The starting design is a 67-residue minibinder that lays two helices against a hemerythrin-like domain-containing protein from Telmatospirillum. All structures and binding effects described here are computed, not measured.

Target sequence: MTLVWNVEYFLGIPEMDAEHCRIIEMINRLDDARGRADALPTAWRIVNELADYIALHFTHEESLMERSGYADLPSHREAHRAFEERVEDLRSRANLENGEVRALLQQWLEEHILKIDRAYVPHVQDWQDRRIGDGGGQ

Starting binder sequence: QKALERRAKQLKEAIEALKKAKERVKEHAKENNNGEYTEEEKKSLRYLDYMIDYFEDVLEELEREMQ

Structure prediction before any mutation:
């Protein structure tokens, strides 16, 4: 079932929103492949692609929270480590099902983007606004 | 120099993903709303356009630095 973008997915922080768009598109690629001969090879490619990408994304997100002084960064880091462990578990399996990758990504969408990431948004946006005001629109 | 090339690659991939997200919103509207966008879809398209423009500008500047 293809995910259609809506305002609930967007945090209002362009760099994070763009990175989240890439991950959500992985879900849609699984749905596009449904019923095709290449559904399972597609799931393996997505797991590998995700593993390569999440280190960059989580590092960037944690750096943003750290630079802004977000108090609950340690709890957020724990969520990142837990997700990374789940991705690695999928990569270590001899057998992978398309449904397992889809479920992992859907759960990540629902728990991480819609709940956990949204918690840091007011703090980070306020921090960014102070920097813009100091820079005189630069 | 290799760090700048990696960043340019990531920016291009982000722009591609944003453009694909726009395509999916447009496809949904054609299939479900007779091609008319809901207010939420209009808002999503405006923000996606903003992000695409933002990152295209960042990429252009980065590519000049790589000159």
């Amino acid at each position: 079932m293809t995910l259609v973008w809506n305002v609930e997915y967007f945090l209002g922080i362009p760099e994070m929103d763009a990175e989240h768009c890439r991950i959500i598109e992985m879900i849609n690629r699984l749905d596009d492949a449904r019923g095709r001969a290449d559904a399972l090879p597609t799931a393996w490619r997505i797991v590998n692609e995700l593993a390569d990408y999440i280190a960059l994304h989580f590092t960037h997100e944690e750096s943003l929270m750290e630079r802004s002084g977000y108090a609950d960064l340690p709890s957020h880091r724990e969520a990142h480590r837990a997700f990374e462990e789940r991705v690695e578990d999928l990569r270590s399996r001899a057998n992978l099902e398309n449904g397992e990758v889809r479920a992992l990504l859907q759960q990540w969408l629902e728990e991480h983007i819609l709940k956990i990431d949204r918690a840091y948004v007011p703090h980070v946006q306020d921090w960014q606004d102070r920097r813009i005001g100091d820079g005189g629109g630069q | 120099q290799k760090a700048l090339e990696r960043r340019a690659k990531q920016l291009k991939e982000a722009i591609e993903a944003l453009k694909k997200a726009k395509e999916r919103v447009k496809e949904h509207a054609k299939e479900n709303n007779n091609g008319e966008y809901t207010e939420e879809e209009k808002k999503s398209l405006r923000y996606l356009d903003y992000m695409i423009d933002y990152f295209e500008d960042v990429l252009e500047e980065l590519e000049r630095e790589m000159q």

On the binder's first helix, Leu18 rests against target Ala18 and Cys21, Glu13 forms a salt bridge with target Arg22, and Arg24 pairs with target Glu25 and Asp32. On the second, Tyr47 and Met51 meet target Phe10 and Asp17, while Tyr54 and Phe55 cover target Pro14. Residues belong to the binder unless marked as the target's.

## Position 18

Due to Leu18→Met, the predicted interaction is reinforced. Methionine touches the same target residues, Ala18 and Cys21, and its flexible, unbranched chain may fit them better. Elsewhere, Ser44 gains a hydrogen bond to the backbone of target Val7. This variant becomes the running best.

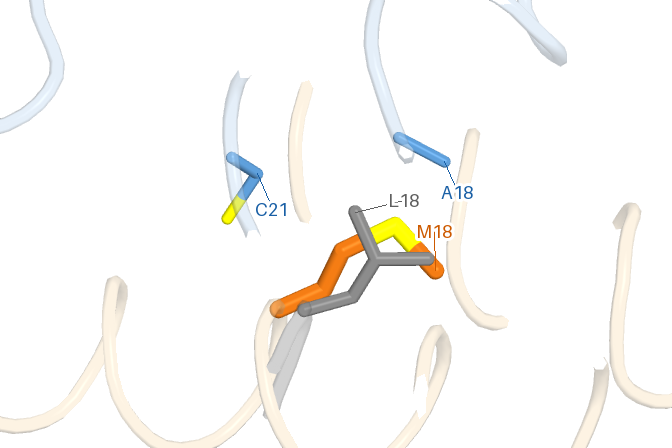
Leu18→Met beside target Ala18 and Cys21, with the old side chain gray, the new one orange and target residues blue. Here and below, any dashes link polar atoms that lie close in one sampled model; the description keeps to bonds found in a majority of the models.

## Positions 13, 25 and 47

Variant Glu13→Lys/Val25→Ile/Tyr47→Lys is modelled as a compromised binder and is dropped. Lys13 puts a positive charge beside target Arg22 in place of a salt bridge, and Lys47 loses tyrosine's hydrogen bond to target Asp17. Either could be costly, while Ile25 preserves the contact with target Val4.

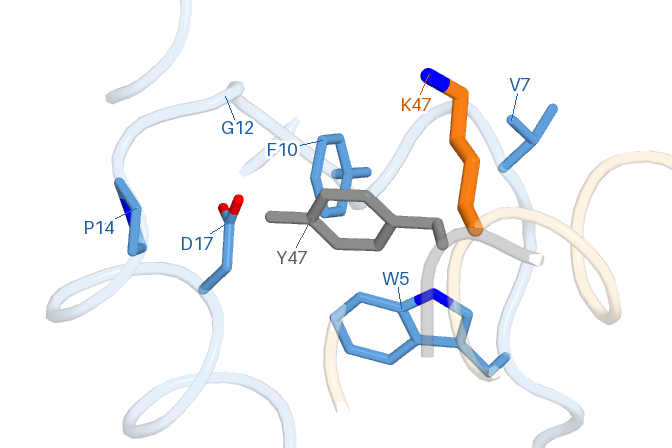
Tyr47→Lys near target Val7, Phe10 and Asp17.

## Positions 7, 17 and 18

Arg7→Lys/Ala17→Lys/Met18→Leu is worth a look, because it severely impairs predicted binding. No reliable bound arrangement emerges, and the set is discarded. Ala17 lies against target Arg22, where lysine could bring crowding and repulsion, but its effect is not isolated.

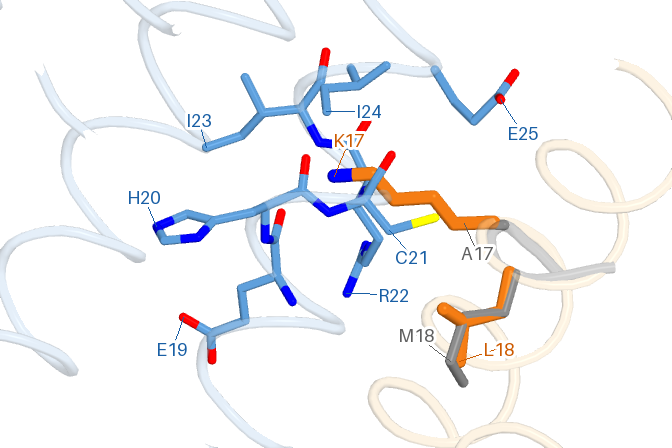
Ala17→Lys/Met18→Leu overlaid on the earlier pose, near target Cys21, Arg22 and Glu25.

## Position 55

The Phe55→Met variant seems, in the model, to bind less strongly than the running best. Methionine still reaches target Pro14 and Glu15 but loses target Ala18, suggesting that the broad ring covers this patch better here. Phe55 stays.

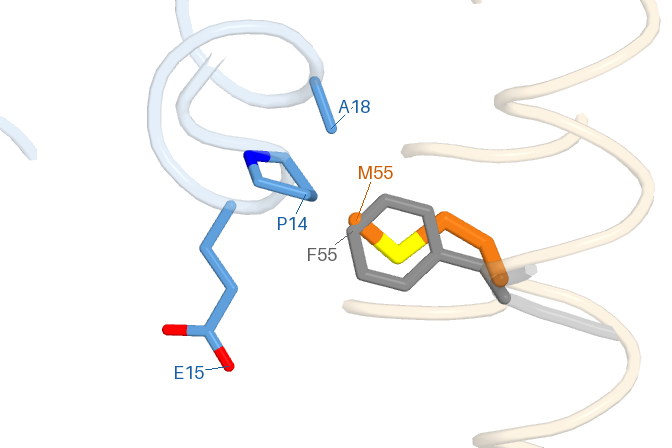
Phe55→Met beside target Pro14, Glu15 and Ala18.

## Position 48

Due to Leu48→Ala, the computed interaction is greatly undermined. Leucine sits against target Trp5, and with alanine the binder cannot be placed with confidence. The lost hydrophobic bulk probably supports that contact, the binder's own fold, or both. Leu48 is retained.

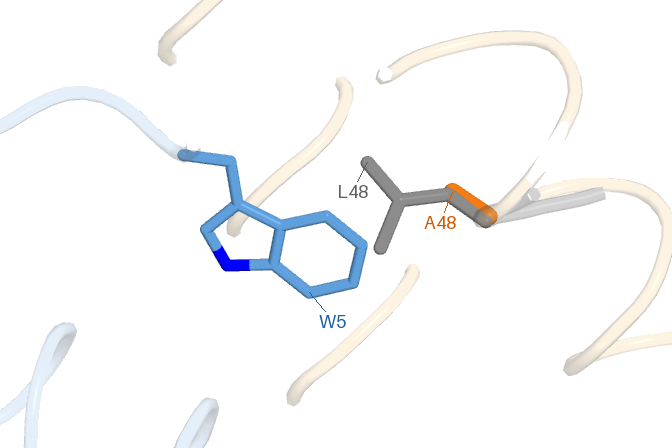
Leu48→Ala beside target Trp5.

## Positions 7, 10, 17 and 51

Variant Arg7→Glu/Gln10→Gly/Ala17→Phe/Met51→Val behaves in prediction as a badly compromised binder and is set aside. Gly10 gives up a hydrogen bond to target Arg22, Phe17 extends to target Glu25, and Val51 trades target Asp17 for Pro14. Leu48 also loses target Trp5. A shifted interface may contribute, as may glycine's tendency to destabilize helices.

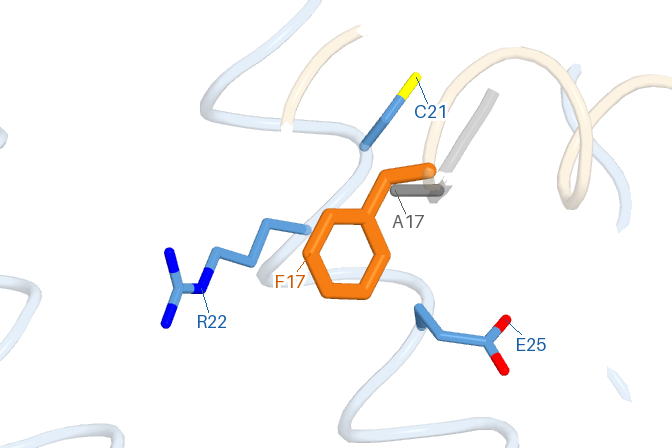
Ala17→Phe near target Cys21, Arg22 and Glu25.

## Position 47

Tyr47→His merits attention because it impairs modelled binding. Histidine keeps target Phe10 but loses the contact and hydrogen bond with target Asp17, and Ser44 loses its bond to target Val7. With no new hydrogen bond in exchange, these losses plausibly explain the decline. The replacement is not kept.

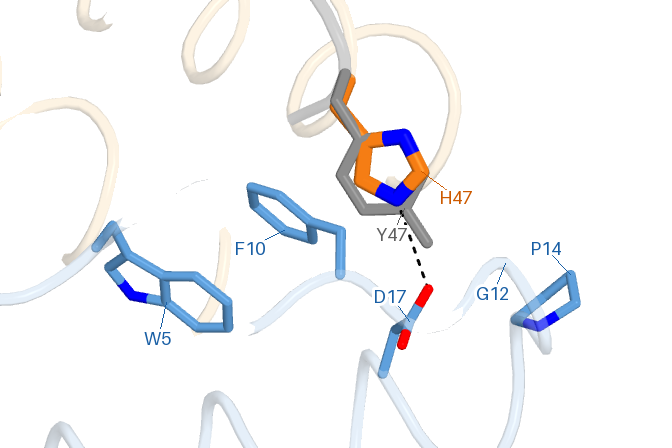
Tyr47→His near target Trp5, Phe10 and Asp17.

## Positions 17, 21, 24 and 43

It seems from the prediction that Ala17→Ser/Ala21→Arg/Arg24→Gln/Lys43→Ile binds far less strongly than the running best, which stands. The variant has no dependable placement. Glutamine cannot reproduce Arg24's salt bridges to target Glu25 and Asp32, and Arg21 may be too large where alanine only grazes target Trp5, Cys21 and Glu25.

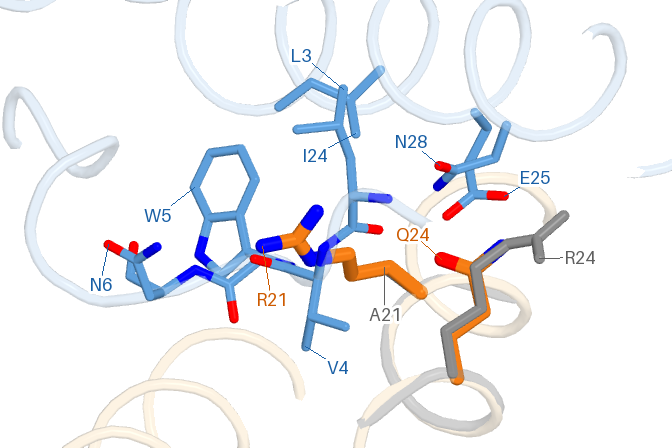
Ala21→Arg/Arg24→Gln overlaid on the earlier pose, near target Trp5, Glu25 and Asn28.

## Positions 43, 44 and 48

Due to Lys43→Phe/Ser44→Arg/Leu48→Trp, the predicted interaction is sharply undermined, and the set is dropped. The original residues meet target Trp5 and Val7 in a loop. Larger side chains may overcrowd this region, although the modelled complex is too uncertain to show it.

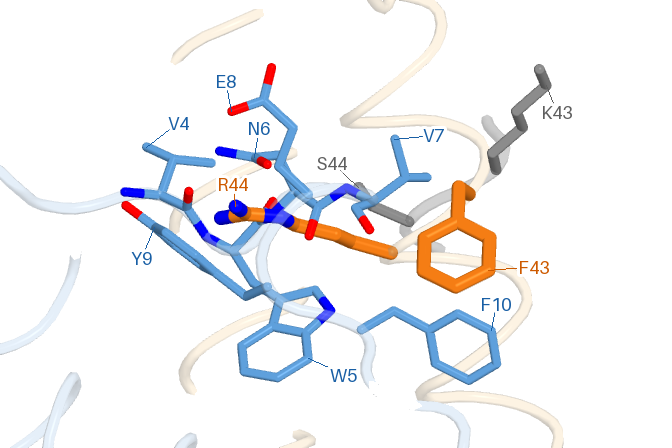
Lys43→Phe/Ser44→Arg overlaid on the earlier pose, near target Trp5, Val7 and Phe10.

## Positions 13, 14 and 44

Variant Glu13→Asp/Ala14→Glu/Ser44→Ala is modelled as an improved binder. Asp13 keeps the salt bridge with target Arg22 and also nestles against it. Glu14 gains a hydrogen bond to target Tyr53, despite the nearby negative charge of target Glu19. Ala44 exchanges serine's bond to target Val7 for nonpolar contact with target Phe10. No single replacement can be credited, and all three carry forward.

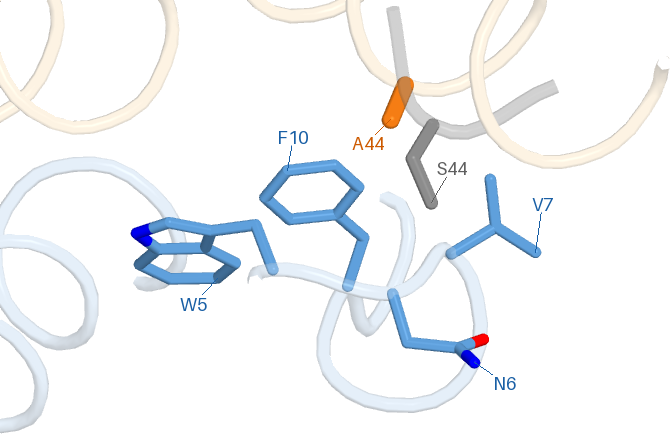
Ser44→Ala near target Trp5, Val7 and Phe10.

## Positions 13, 14, 21 and 44

Asp13→Glu/Glu14→Ile/Ala21→Glu/Ala44→Met is worth a look, because it greatly impairs computed binding. With no trustworthy complex, the reasons are tentative. Ile14 cannot keep the hydrogen bond to target Tyr53, while Glu21 and Met44 add bulk where alanines touch target Trp5 and Phe10. None is kept.

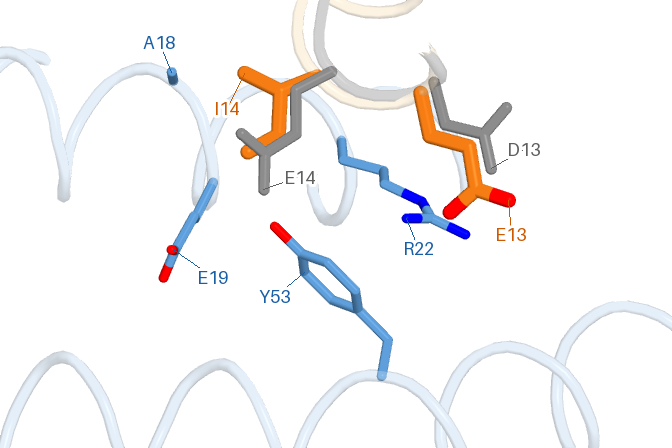
Asp13→Glu/Glu14→Ile overlaid on the earlier pose, near target Glu19, Arg22 and Tyr53.

## Positions 14, 17, 21 and 54

The Glu14→Asp/Ala17→Leu/Ala21→Val/Tyr54→Phe variant appears, as modelled, to bind less strongly than the running best and is discarded. The shorter Asp14 loses target Tyr53 and pairs with target Arg22, while Asp13 loses that partner. Leu17 and Val21 reach target Cys21 and Phe54 meets target Pro14, but these gains apparently do not offset the polar rearrangement.

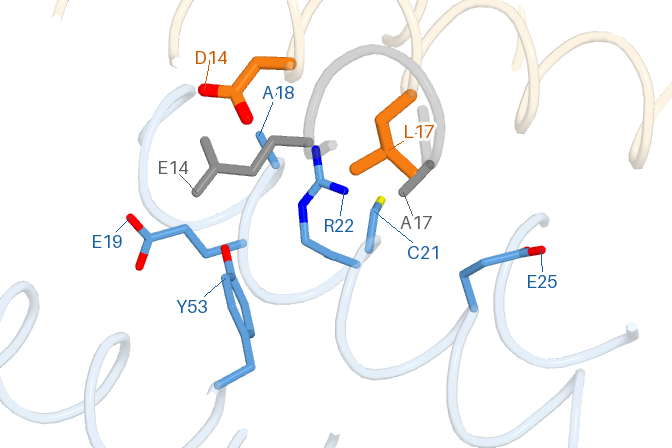
Glu14→Asp/Ala17→Leu near target Cys21, Arg22 and Tyr53.

## Position 47 revisited

Due to Tyr47→Gln, the computed interaction is reinforced. Glutamine gives up target Asp17 but keeps target Phe10, touches target Val7, and hydrogen-bonds to target Trp5 and the Val7 backbone. Its amide can both donate and accept hydrogen bonds, which may supply the compensation that histidine and lysine lack. Nearby, Tyr50 gains target Phe10 and Met51 gains target Trp5. Gln47 carries forward.

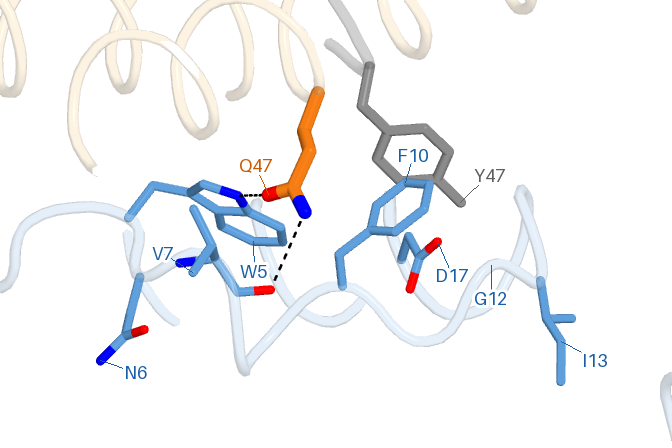
Tyr47→Gln near target Trp5, Val7, Phe10 and Asp17.

## Position 18 revisited

Variant Met18→Leu behaves in prediction as a compromised binder, so Met18 stays. Both residues touch target Ala18 and Cys21, while elsewhere Ala17 loses target Glu25 and Tyr54 gains a hydrogen bond to target Glu15. These contacts do not clearly explain the result, but the preference for methionine now holds in two backgrounds.

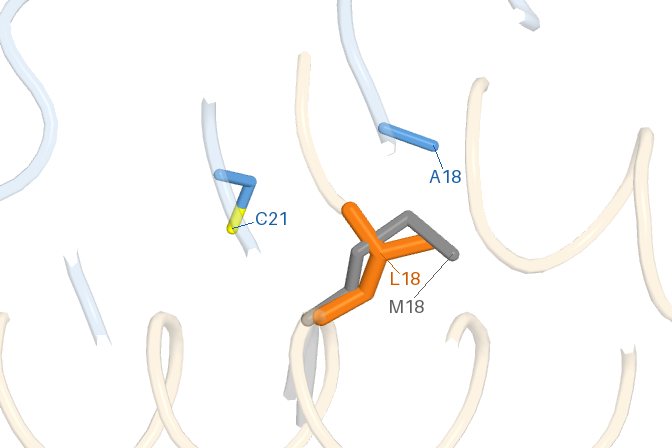
Met18→Leu beside target Ala18 and Cys21.

## Positions 20, 43, 51 and 55

Lys20→Ala/Lys43→Gln/Met51→Leu/Phe55→Met merits attention because it improves predicted binding. Ala20 largely withdraws from target Glu25, and Gln43 keeps target Val7. Leu51 holds target Phe10 and Asp17 while trading target Trp5 for Pro14, which Met55 vacates. Tyr50 also reaches target Pro14. Since Phe55→Met alone is unfavorable in the earlier background, the other changes may accommodate or outweigh it. All four carry forward.

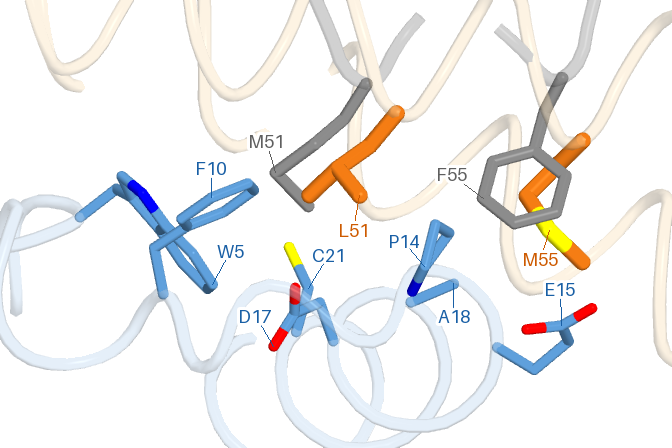
Met51→Leu/Phe55→Met near target Phe10, Pro14, Glu15, Asp17 and Ala18.

## Positions 14, 18, 48 and 50

It seems from the model that Glu14→Gln/Met18→Leu/Leu48→Gln/Tyr50→Glu binds far less strongly than the running best. No reliable placement is found, and the set is dropped. Besides losing Met18, it puts polar side chains where Leu48 meets target Trp5 and Tyr50 covers target Phe10 and Pro14, probably eroding hydrophobic contact.

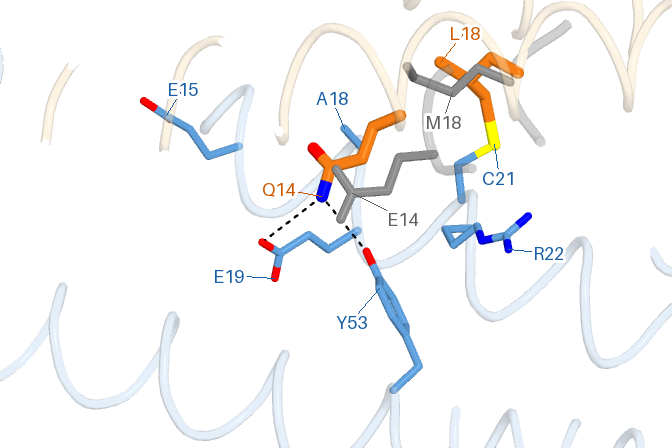
Glu14→Gln/Met18→Leu overlaid near target Ala18, Cys21, Arg22 and Tyr53.

## The final design and the target's preferences

The best design overall is Glu13→Asp/Ala14→Glu/Leu18→Met/Lys20→Ala/Lys43→Gln/Ser44→Ala/Tyr47→Gln/Met51→Leu/Phe55→Met. It is predicted to bind far better than the start, with a confidently modelled interface.

Final binder sequence: QKALERRAKQLKDEIEAMKAAKERVKEHAKENNNGEYTEEEKQALRQLDYLIDYMEDVLEELEREMQ

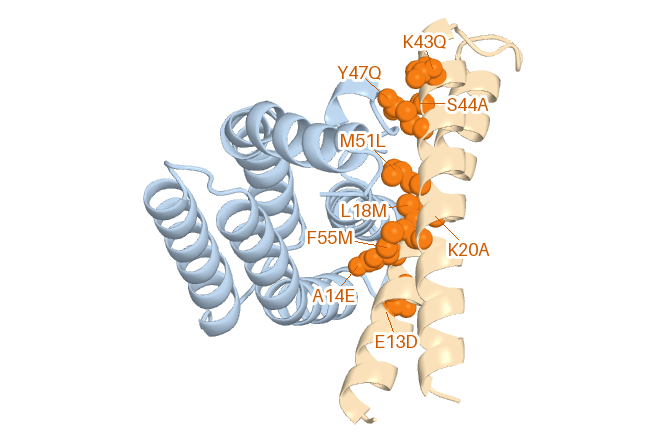
The final complex, with the target pale blue, the binder pale orange and side chains that differ from the start as orange spheres.

On the first helix, the predictions favor methionine at 18 against target Ala18 and Cys21. They also favor designs with an acid at 13 for target Arg22, glutamate at 14 for target Tyr53, and arginine at 24 for target Glu25 and Asp32, although these positions change only in combinations.

On the second helix, they favor glutamine at 47 to hydrogen-bond with the loop around target Trp5, and leucine at 48 to lie against that tryptophan. Tyr50, Leu51 and Met55 provide largely hydrophobic cover from target Phe10 to Ala18.

Single replacements argue against leucine at 18, histidine at 47, alanine at 48, and methionine at 55 on its own. Combined replacements suggest, less firmly, avoiding positive charge near target Arg22 and bulky side chains in place of the alanines at 17, 21 and 44.